Engineer: The target is a Fido domain-containing protein from unclassified Candidatus Peregrinibacteria.

Target sequence: MWWWQRGESEVSDYNVTYSKRVYKDAHVMAAYPASSLITDQEFCKALGHIQGEFLAIHPFREGNARTIKLVTNLIAVQTGRLPLAYDSSDEGRNRYIEAAKAAMLKEYDLMIALVKGALNASRPS

Starting minibinder: WVERLFELLFRRLKDLTPEQLRLFRRALEKIMPELDDDDPDDPPPSSDAREFFYELRRMIDERMRE

Here is the predicted structure of the unmutated complex.
Amino acid sequence: MWWWQRGESEVSDYNVTYSKRVYKDAHVMAAYPASSLITDQEFCKALGHIQGEFLAIHPFREGNARTIKLVTNLIAVQTGRLPLAYDSSDEGRNRYIEAAKAAMLKEYDLMIALVKGALNASRPS
Amino acid sequence: WVERLFELLFRRLKDLTPEQLRLFRRALEKIMPELDDDDPDDPPPSSDAREFFYELRRMIDERMRE
Repeated sequence: MWWWQRGESEVSDYNVTYSKRVYKDAHVMAAYPASSLITDQEFCKALGHIQGEFLAIHPFREGNARTIKLVTNLIAVQTGRLPLAYDSSDEGRNRYIEAAKAAMLKEYDLMIALVKGALNASRPS
Repeated sequence: WVERLFELLFRRLKDLTPEQLRLFRRALEKIMPELDDDDPDDPPPSSDAREFFYELRRMIDERMRE
């Protein structure tokens, strides 16, 4: 049994909000099977959308960014790519925060650009 | 609720080739030291997220032993 298993101990309003958010995120991920991520353009668009929606859902109290970055690395390797090299500098962190804010408003262009940059940085020059 | 998301991720993990699994494990291992890092700008993950990382590492290690 999963040690993640919990259900009845959470506040009712809180559970309804999380259920709605998780359902929406699962739908987003189901829309991007690995077979649909052949081109880099398709890959970056999908991962920007998935990552932006996960951050907007904010399922954990802390560690959401690290979690979803790892998830995008799983998808990257599954599609035959190297793990993405996200910019860990202060400037990169600020850009990531701005991209997450935009995703709260359903604007994914910034997050898509971040994934593209991380993809380019993962490749030998 | 979170279980549904993780179930989909774990299915993708099972589909990796051995080479892809090694690559993903490297990515995970870079994160693992940061789980206990006391950085004021990047606080440690909450217990929920930390448990996710440890379970994922366990499954990867189990797969690598096959």

Analyst: All structures and binding outcomes here are predictions, so experiments might show something different.

Engineer: Does predicted binding rise with the binder replacements E51K and F52A?

Analyst: No, it falls, so the start remains the working design. In helix 3, E51 has no steady partner, while F52 rests against target T67. Alanine removes that ring, but the variant's placement is too uncertain to explain the loss.

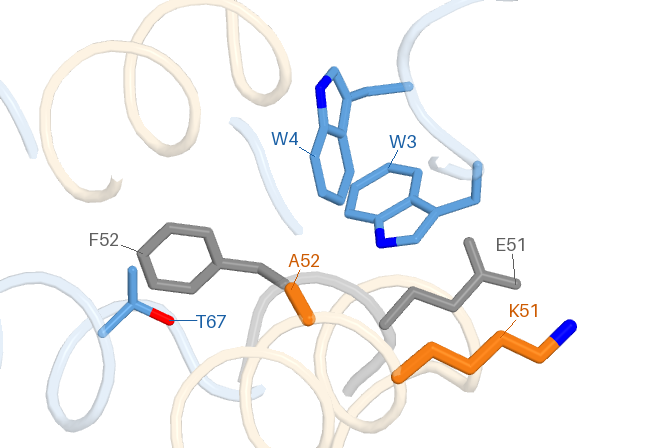
F52A and E51K with target W3, W4 and T67; old side chains are gray, new ones orange and target residues blue. Here and below, any dashes link polar atoms that lie close in one sampled model; the text goes by what most predictions agree on, which may be fewer bonds.

Engineer: Is the F10I, L28F variant likely to gain or lose affinity?

Analyst: Likely neither, and the working design stands. Position 10 in helix 1 has no steady contact either way. In helix 2, phenylalanine meets target L70 as leucine does, suggesting either hydrophobic side chain fits.

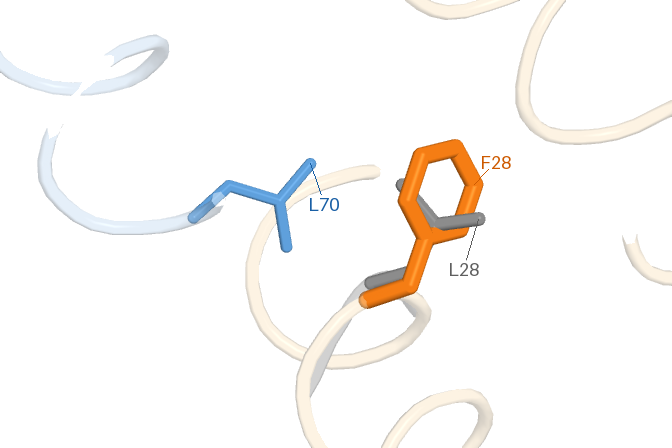
L28F with target L70.

Engineer: Is predicted binding worse or better with F6V and L9Y?

Analyst: Neither, so both are dropped. In helix 1, V6 loses target F60. Y9 trades target M29, V71 and L74 for F54 and a hydrogen bond to D25. Binder L5 picks up target F60, which may help compensate.

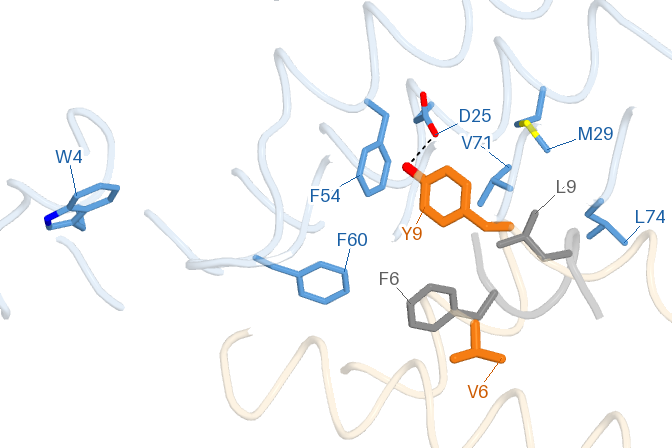
L9Y and F6V with target D25, M29, F54, F60, V71 and L74.

Engineer: Does computed binding rise after L8E and A27E?

Analyst: Yes, and both enter the working design. In helix 1, L8 only grazes target A26, whereas E8 lies against target M29. In helix 2, E27 keeps alanine's contact with target P83 and also reaches N73. Glutamate's reach may help, though neither replacement is tested alone.

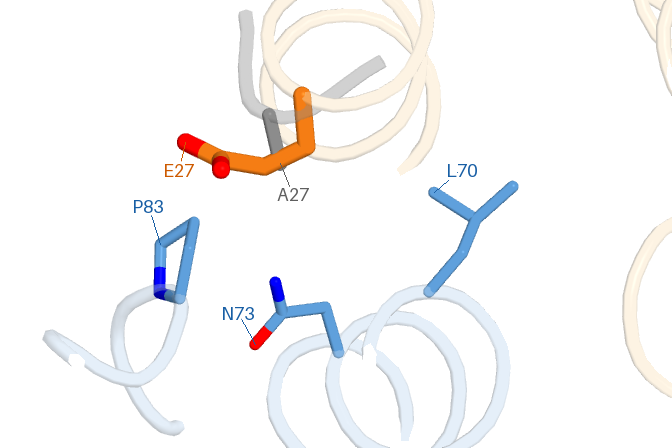
A27E with target L70, N73 and P83.

Engineer: Should we expect L9F with E55A to gain or lose affinity?

Analyst: Affinity probably holds, and neither is kept. F9 touches target V71 and L74 as leucine does, so the ring seems to add little. In helix 3, A55 gives up glutamate's contact with target W2.

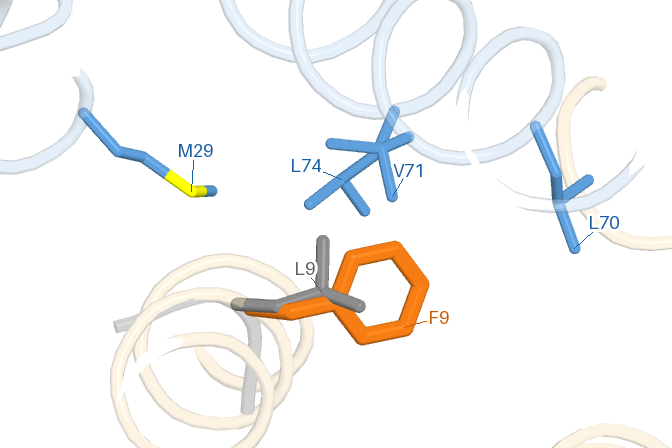
L9F with target M29, L70, V71 and L74.

Engineer: Is modelled binding worse or better with R4E and D39Y?

Analyst: Better, and both carry forward. Position 4 in helix 1 leaves target H27 and just brushes A26. Loop position 39, previously without a steady partner, now sets tyrosine against target R66, and binder E27 gains a hydrogen bond to target N73. Aromatic rings pair well with arginine, but the credit is unresolved.

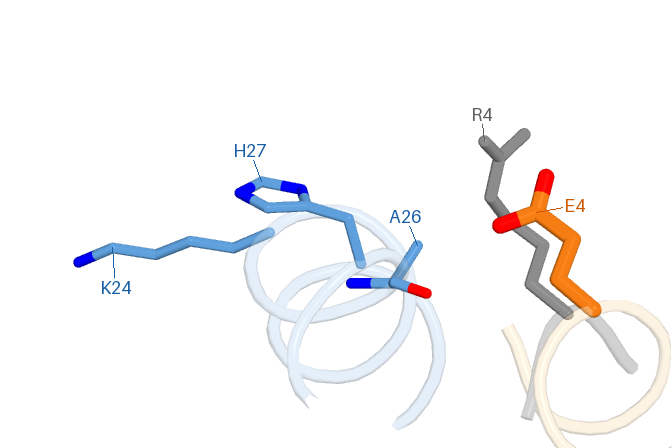
R4E with target K24, A26 and H27.

Engineer: Does predicted binding rise with Q20D, L28W and P45D?

Analyst: No, it falls, and none is kept. In helix 2, Q20 hydrogen-bonds to the backbone of target V77 and Q78; aspartate, shorter and lacking a donor, loses those bonds. W28 retains little contact with target L70, and loop residue D45 loses proline's contact with target R66. Any of these could contribute.

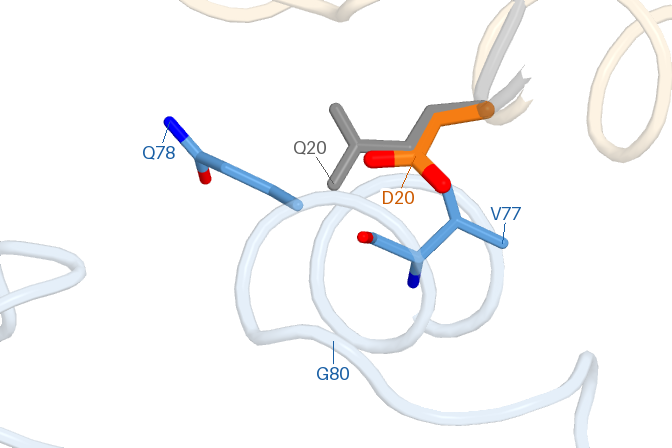
Q20D with target V77, Q78 and G80.

Engineer: Is the A49E, F52H variant likely to gain or lose affinity?

Analyst: Likely to lose it, so the working design stands. E49 keeps target F60, adding a salt bridge to R66 and a hydrogen bond to T67. However, H52 loses target T67, the binder shifts, and its F6 leaves target F60. The new polar contacts apparently fail to compensate.

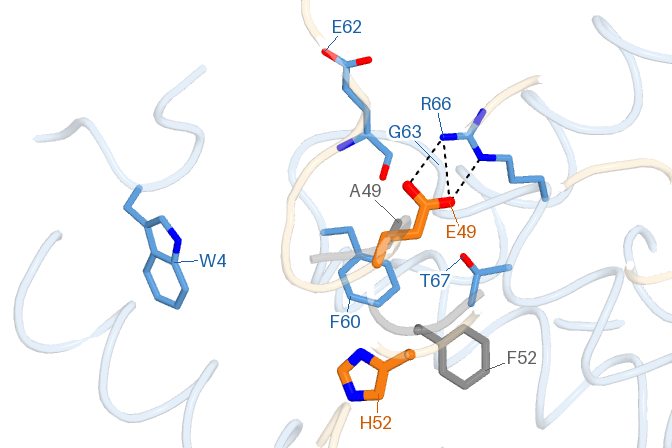
A49E and F52H with target F60, R66 and T67.

Engineer: Is computed binding worse or better with F6Y, E27D and A49L?

Analyst: Worse, and all are dropped. Y6 loses phenylalanine's contacts with target W4 and F60, perhaps because its hydroxyl fits poorly there. The shorter D27 still hydrogen-bonds to target N73 but no longer nestles against it. L49 keeps target F60 and adds G63. This trial cannot separate their effects.

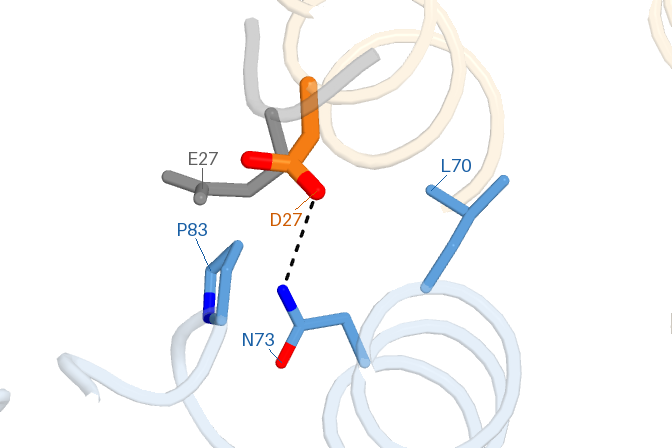
E27D with target L70, N73 and P83.

Engineer: Does modelled binding rise after L5K and F10L?

Analyst: Yes, and both join the working design. Position 5 exchanges packing against target M29 and F54 for a backbone-to-backbone hydrogen bond with D25, while position 10 releases target W4. The binder shifts, bringing its F6 to target Y23 and its E7 backbone to target D25. The gain may reflect this repositioning more than lysine's charge.

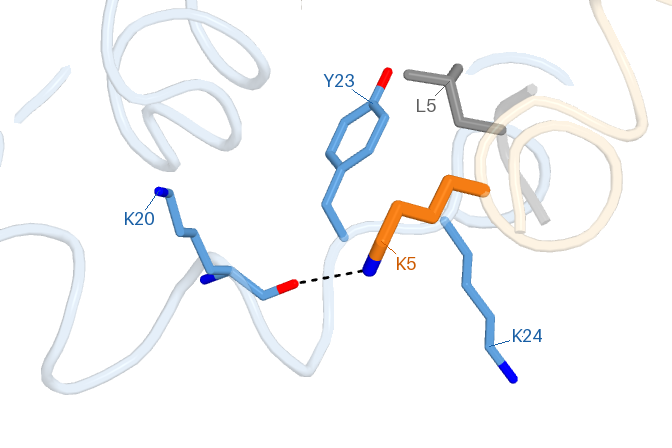
L5K with target K20, Y23 and K24, the old binder overlaid on the new pose.

Engineer: Should we expect W1M with F53Y to gain or lose affinity?

Analyst: A gain is expected, and both are kept. At the binder's tip, M1 loses tryptophan's contact with target F60. In helix 3, Y53 leaves target R66 but stays against T67 and now hydrogen-bonds to it. The added hydroxyl plausibly suits that threonine, though W1M may also matter.

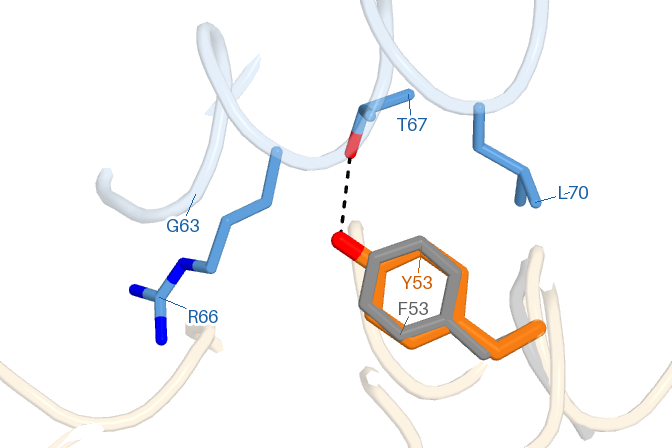
F53Y with target G63, R66, T67 and L70.

Engineer: Is predicted binding worse or better with I31P and D42E?

Analyst: Worse, so neither stays. P31 loses isoleucine's contact with target L70, and proline may distort helix 2. In the loop, E42 loses aspartate's salt bridge to target R93 despite carrying the same charge. Binder Y53 also parts from target T67.

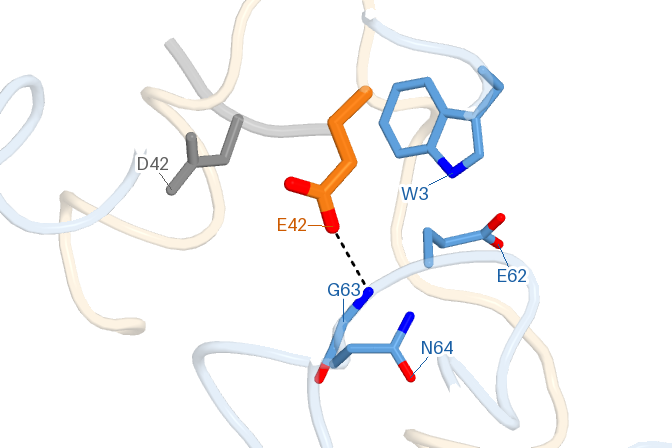
D42E with target W3, E62, G63 and N64, the old binder overlaid on the new pose.

Engineer: Does computed binding rise with I31T, D48E and F52L?

Analyst: Yes, and all three carry forward. T31 keeps target L70 and adds packing and a backbone hydrogen bond to R66. That arginine also gains a salt bridge from binder D37 and a bond from the Y39 backbone. E48 keeps target F60 but loses a bond to R61, while L52 leaves target F60 and only skims T67. Enclosing target R66 may outweigh those losses.

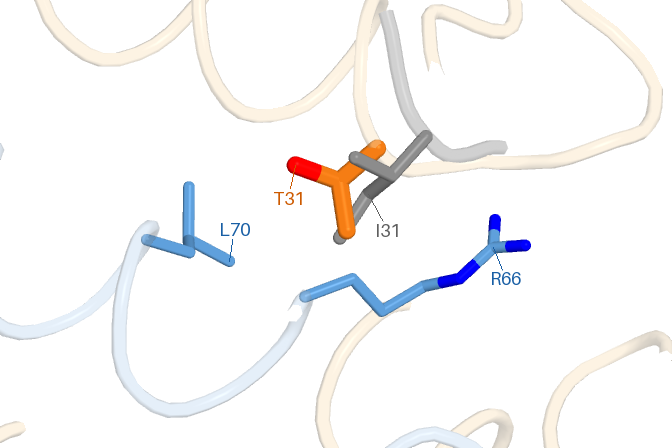
I31T with target R66 and L70.

Engineer: Is the K5L, F6Y variant likely to gain or lose affinity?

Analyst: Likely to lose it, and the working design stands. L5 lacks lysine's backbone bond to target D25, and binder E7 and E8 lose theirs too. Y6 leaves target Y23, F54 and F60. Helix 1 seems less well seated, through either replacement or both.

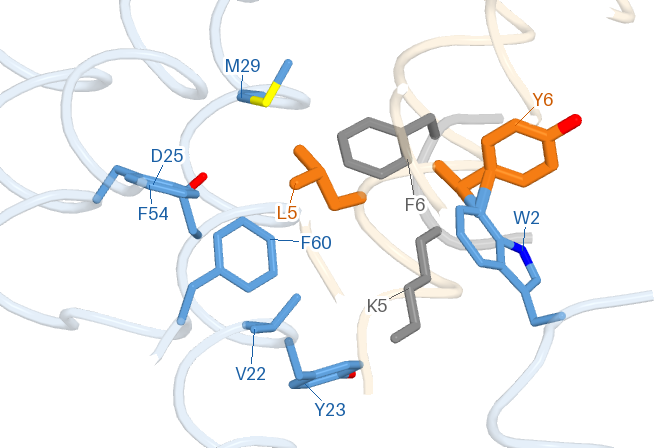
K5L and F6Y with target Y23, D25, M29, F54 and F60.

Engineer: Is modelled binding worse or better with P44H and P45E?

Analyst: Far worse, and both are dropped. H44 loses a faint contact with target E62, and E45 leaves target R66, merely brushing R61. Binder T31, D37 and Y39 all lose bonds to target R66, suggesting that one or both rigid prolines shape the loop around it.

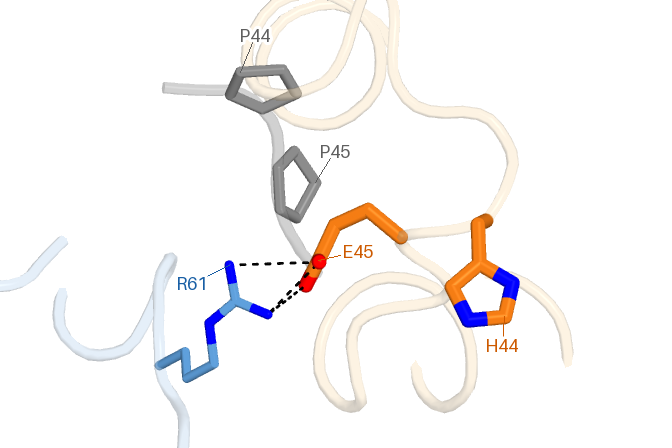
P45E and P44H with target R61, the old binder overlaid on the new pose.

Engineer: Does predicted binding rise after R12Q and Y53W?

Analyst: No, it falls sharply, so neither is kept. In helix 1, R12 hydrogen-bonds to the backbone of target M29 and Y32; the shorter glutamine bonds to target Q78 instead. W53 preserves tyrosine's packing but loses the hydrogen bond to target T67. The binder shifts and sheds backbone bonds to target D25, which may deepen the loss.

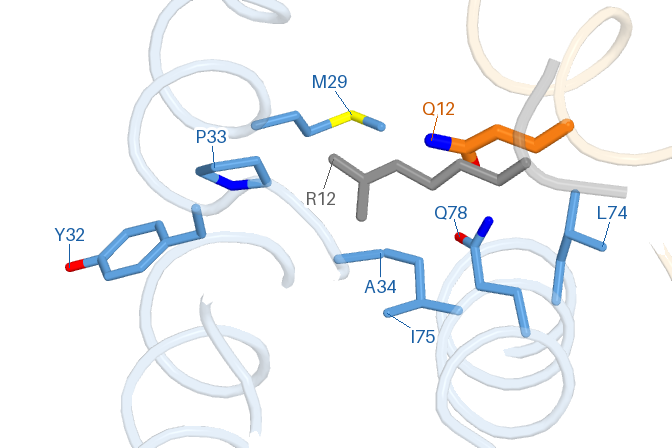
R12Q with target M29, Y32 and Q78.

Engineer: Should we expect F6I, R12N and Y53W to gain or lose affinity?

Analyst: A large loss is expected, so the working design stands. I6 leaves target Y23, F54 and F60, N12 scarcely reaches target Q78 and lacks arginine's bonds, and W53 again makes no hydrogen bond to target T67. The binder shifts, losing backbone bonds to target D25. No single replacement can be blamed.

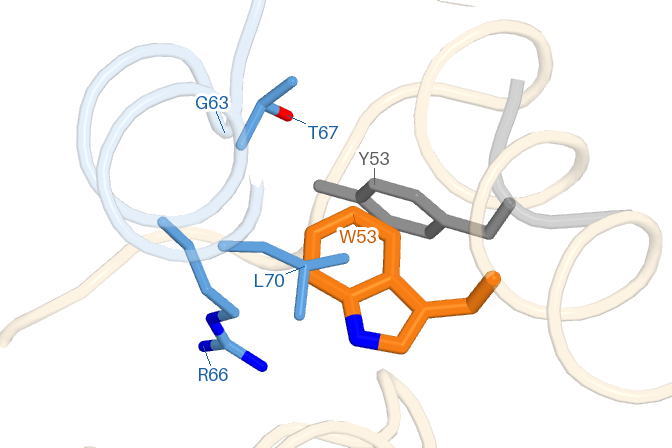
Y53W with target G63, R66, T67 and L70.

Engineer: Which design comes out best overall?

Analyst: The working design, which is predicted to bind far better than the start and has a confidently modelled interface. It carries W1M, R4E, L5K, L8E, F10L, A27E, I31T, D39Y, D48E, F52L and F53Y.

Final sequence: MVEEKFEELLRRLKDLTPEQLRLFRRELEKTMPELDDDYPDDPPPSSEARELYYELRRMIDERMRE

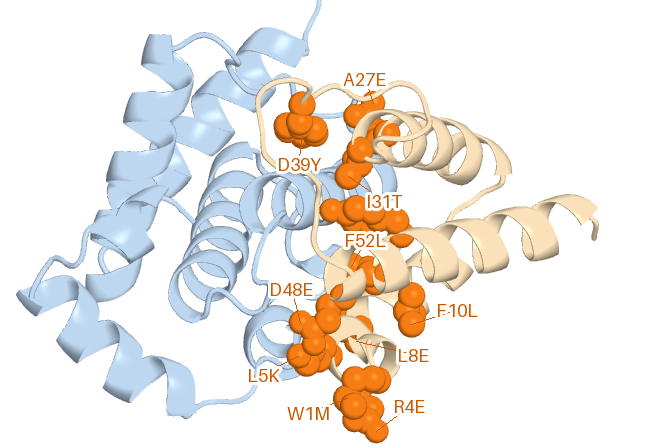
The final complex, with the target pale blue, the binder pale orange and side chains changed from the start as orange spheres.

Engineer: What does this target want from a binder?

Analyst: The predictions favor hydrophobic side chains at binder positions 9, 13, 16, 24 and 28, covering the target helix that bears L70, V71, L74 and V77. In helix 1, they favor F6 among the target's aromatic rings, a backbone placed to bond with target D25, and a long donor, R12, reaching the target backbone. Binder Q20, E27 and Y53 supply hydrogen bonds to the target's V77 and Q78 backbone, N73 and T67, respectively. Binder T31, acidic D37, aromatic Y39 and P45 surround target R66, while D42 pairs with target R93.

They disfavor replacing the binder's prolines at 44 and 45, shortening R12 or Q20, and placing tyrosine at 6, proline at 31 or tryptophan at 53. Each warning comes from combined replacements, so the individual costs remain uncertain.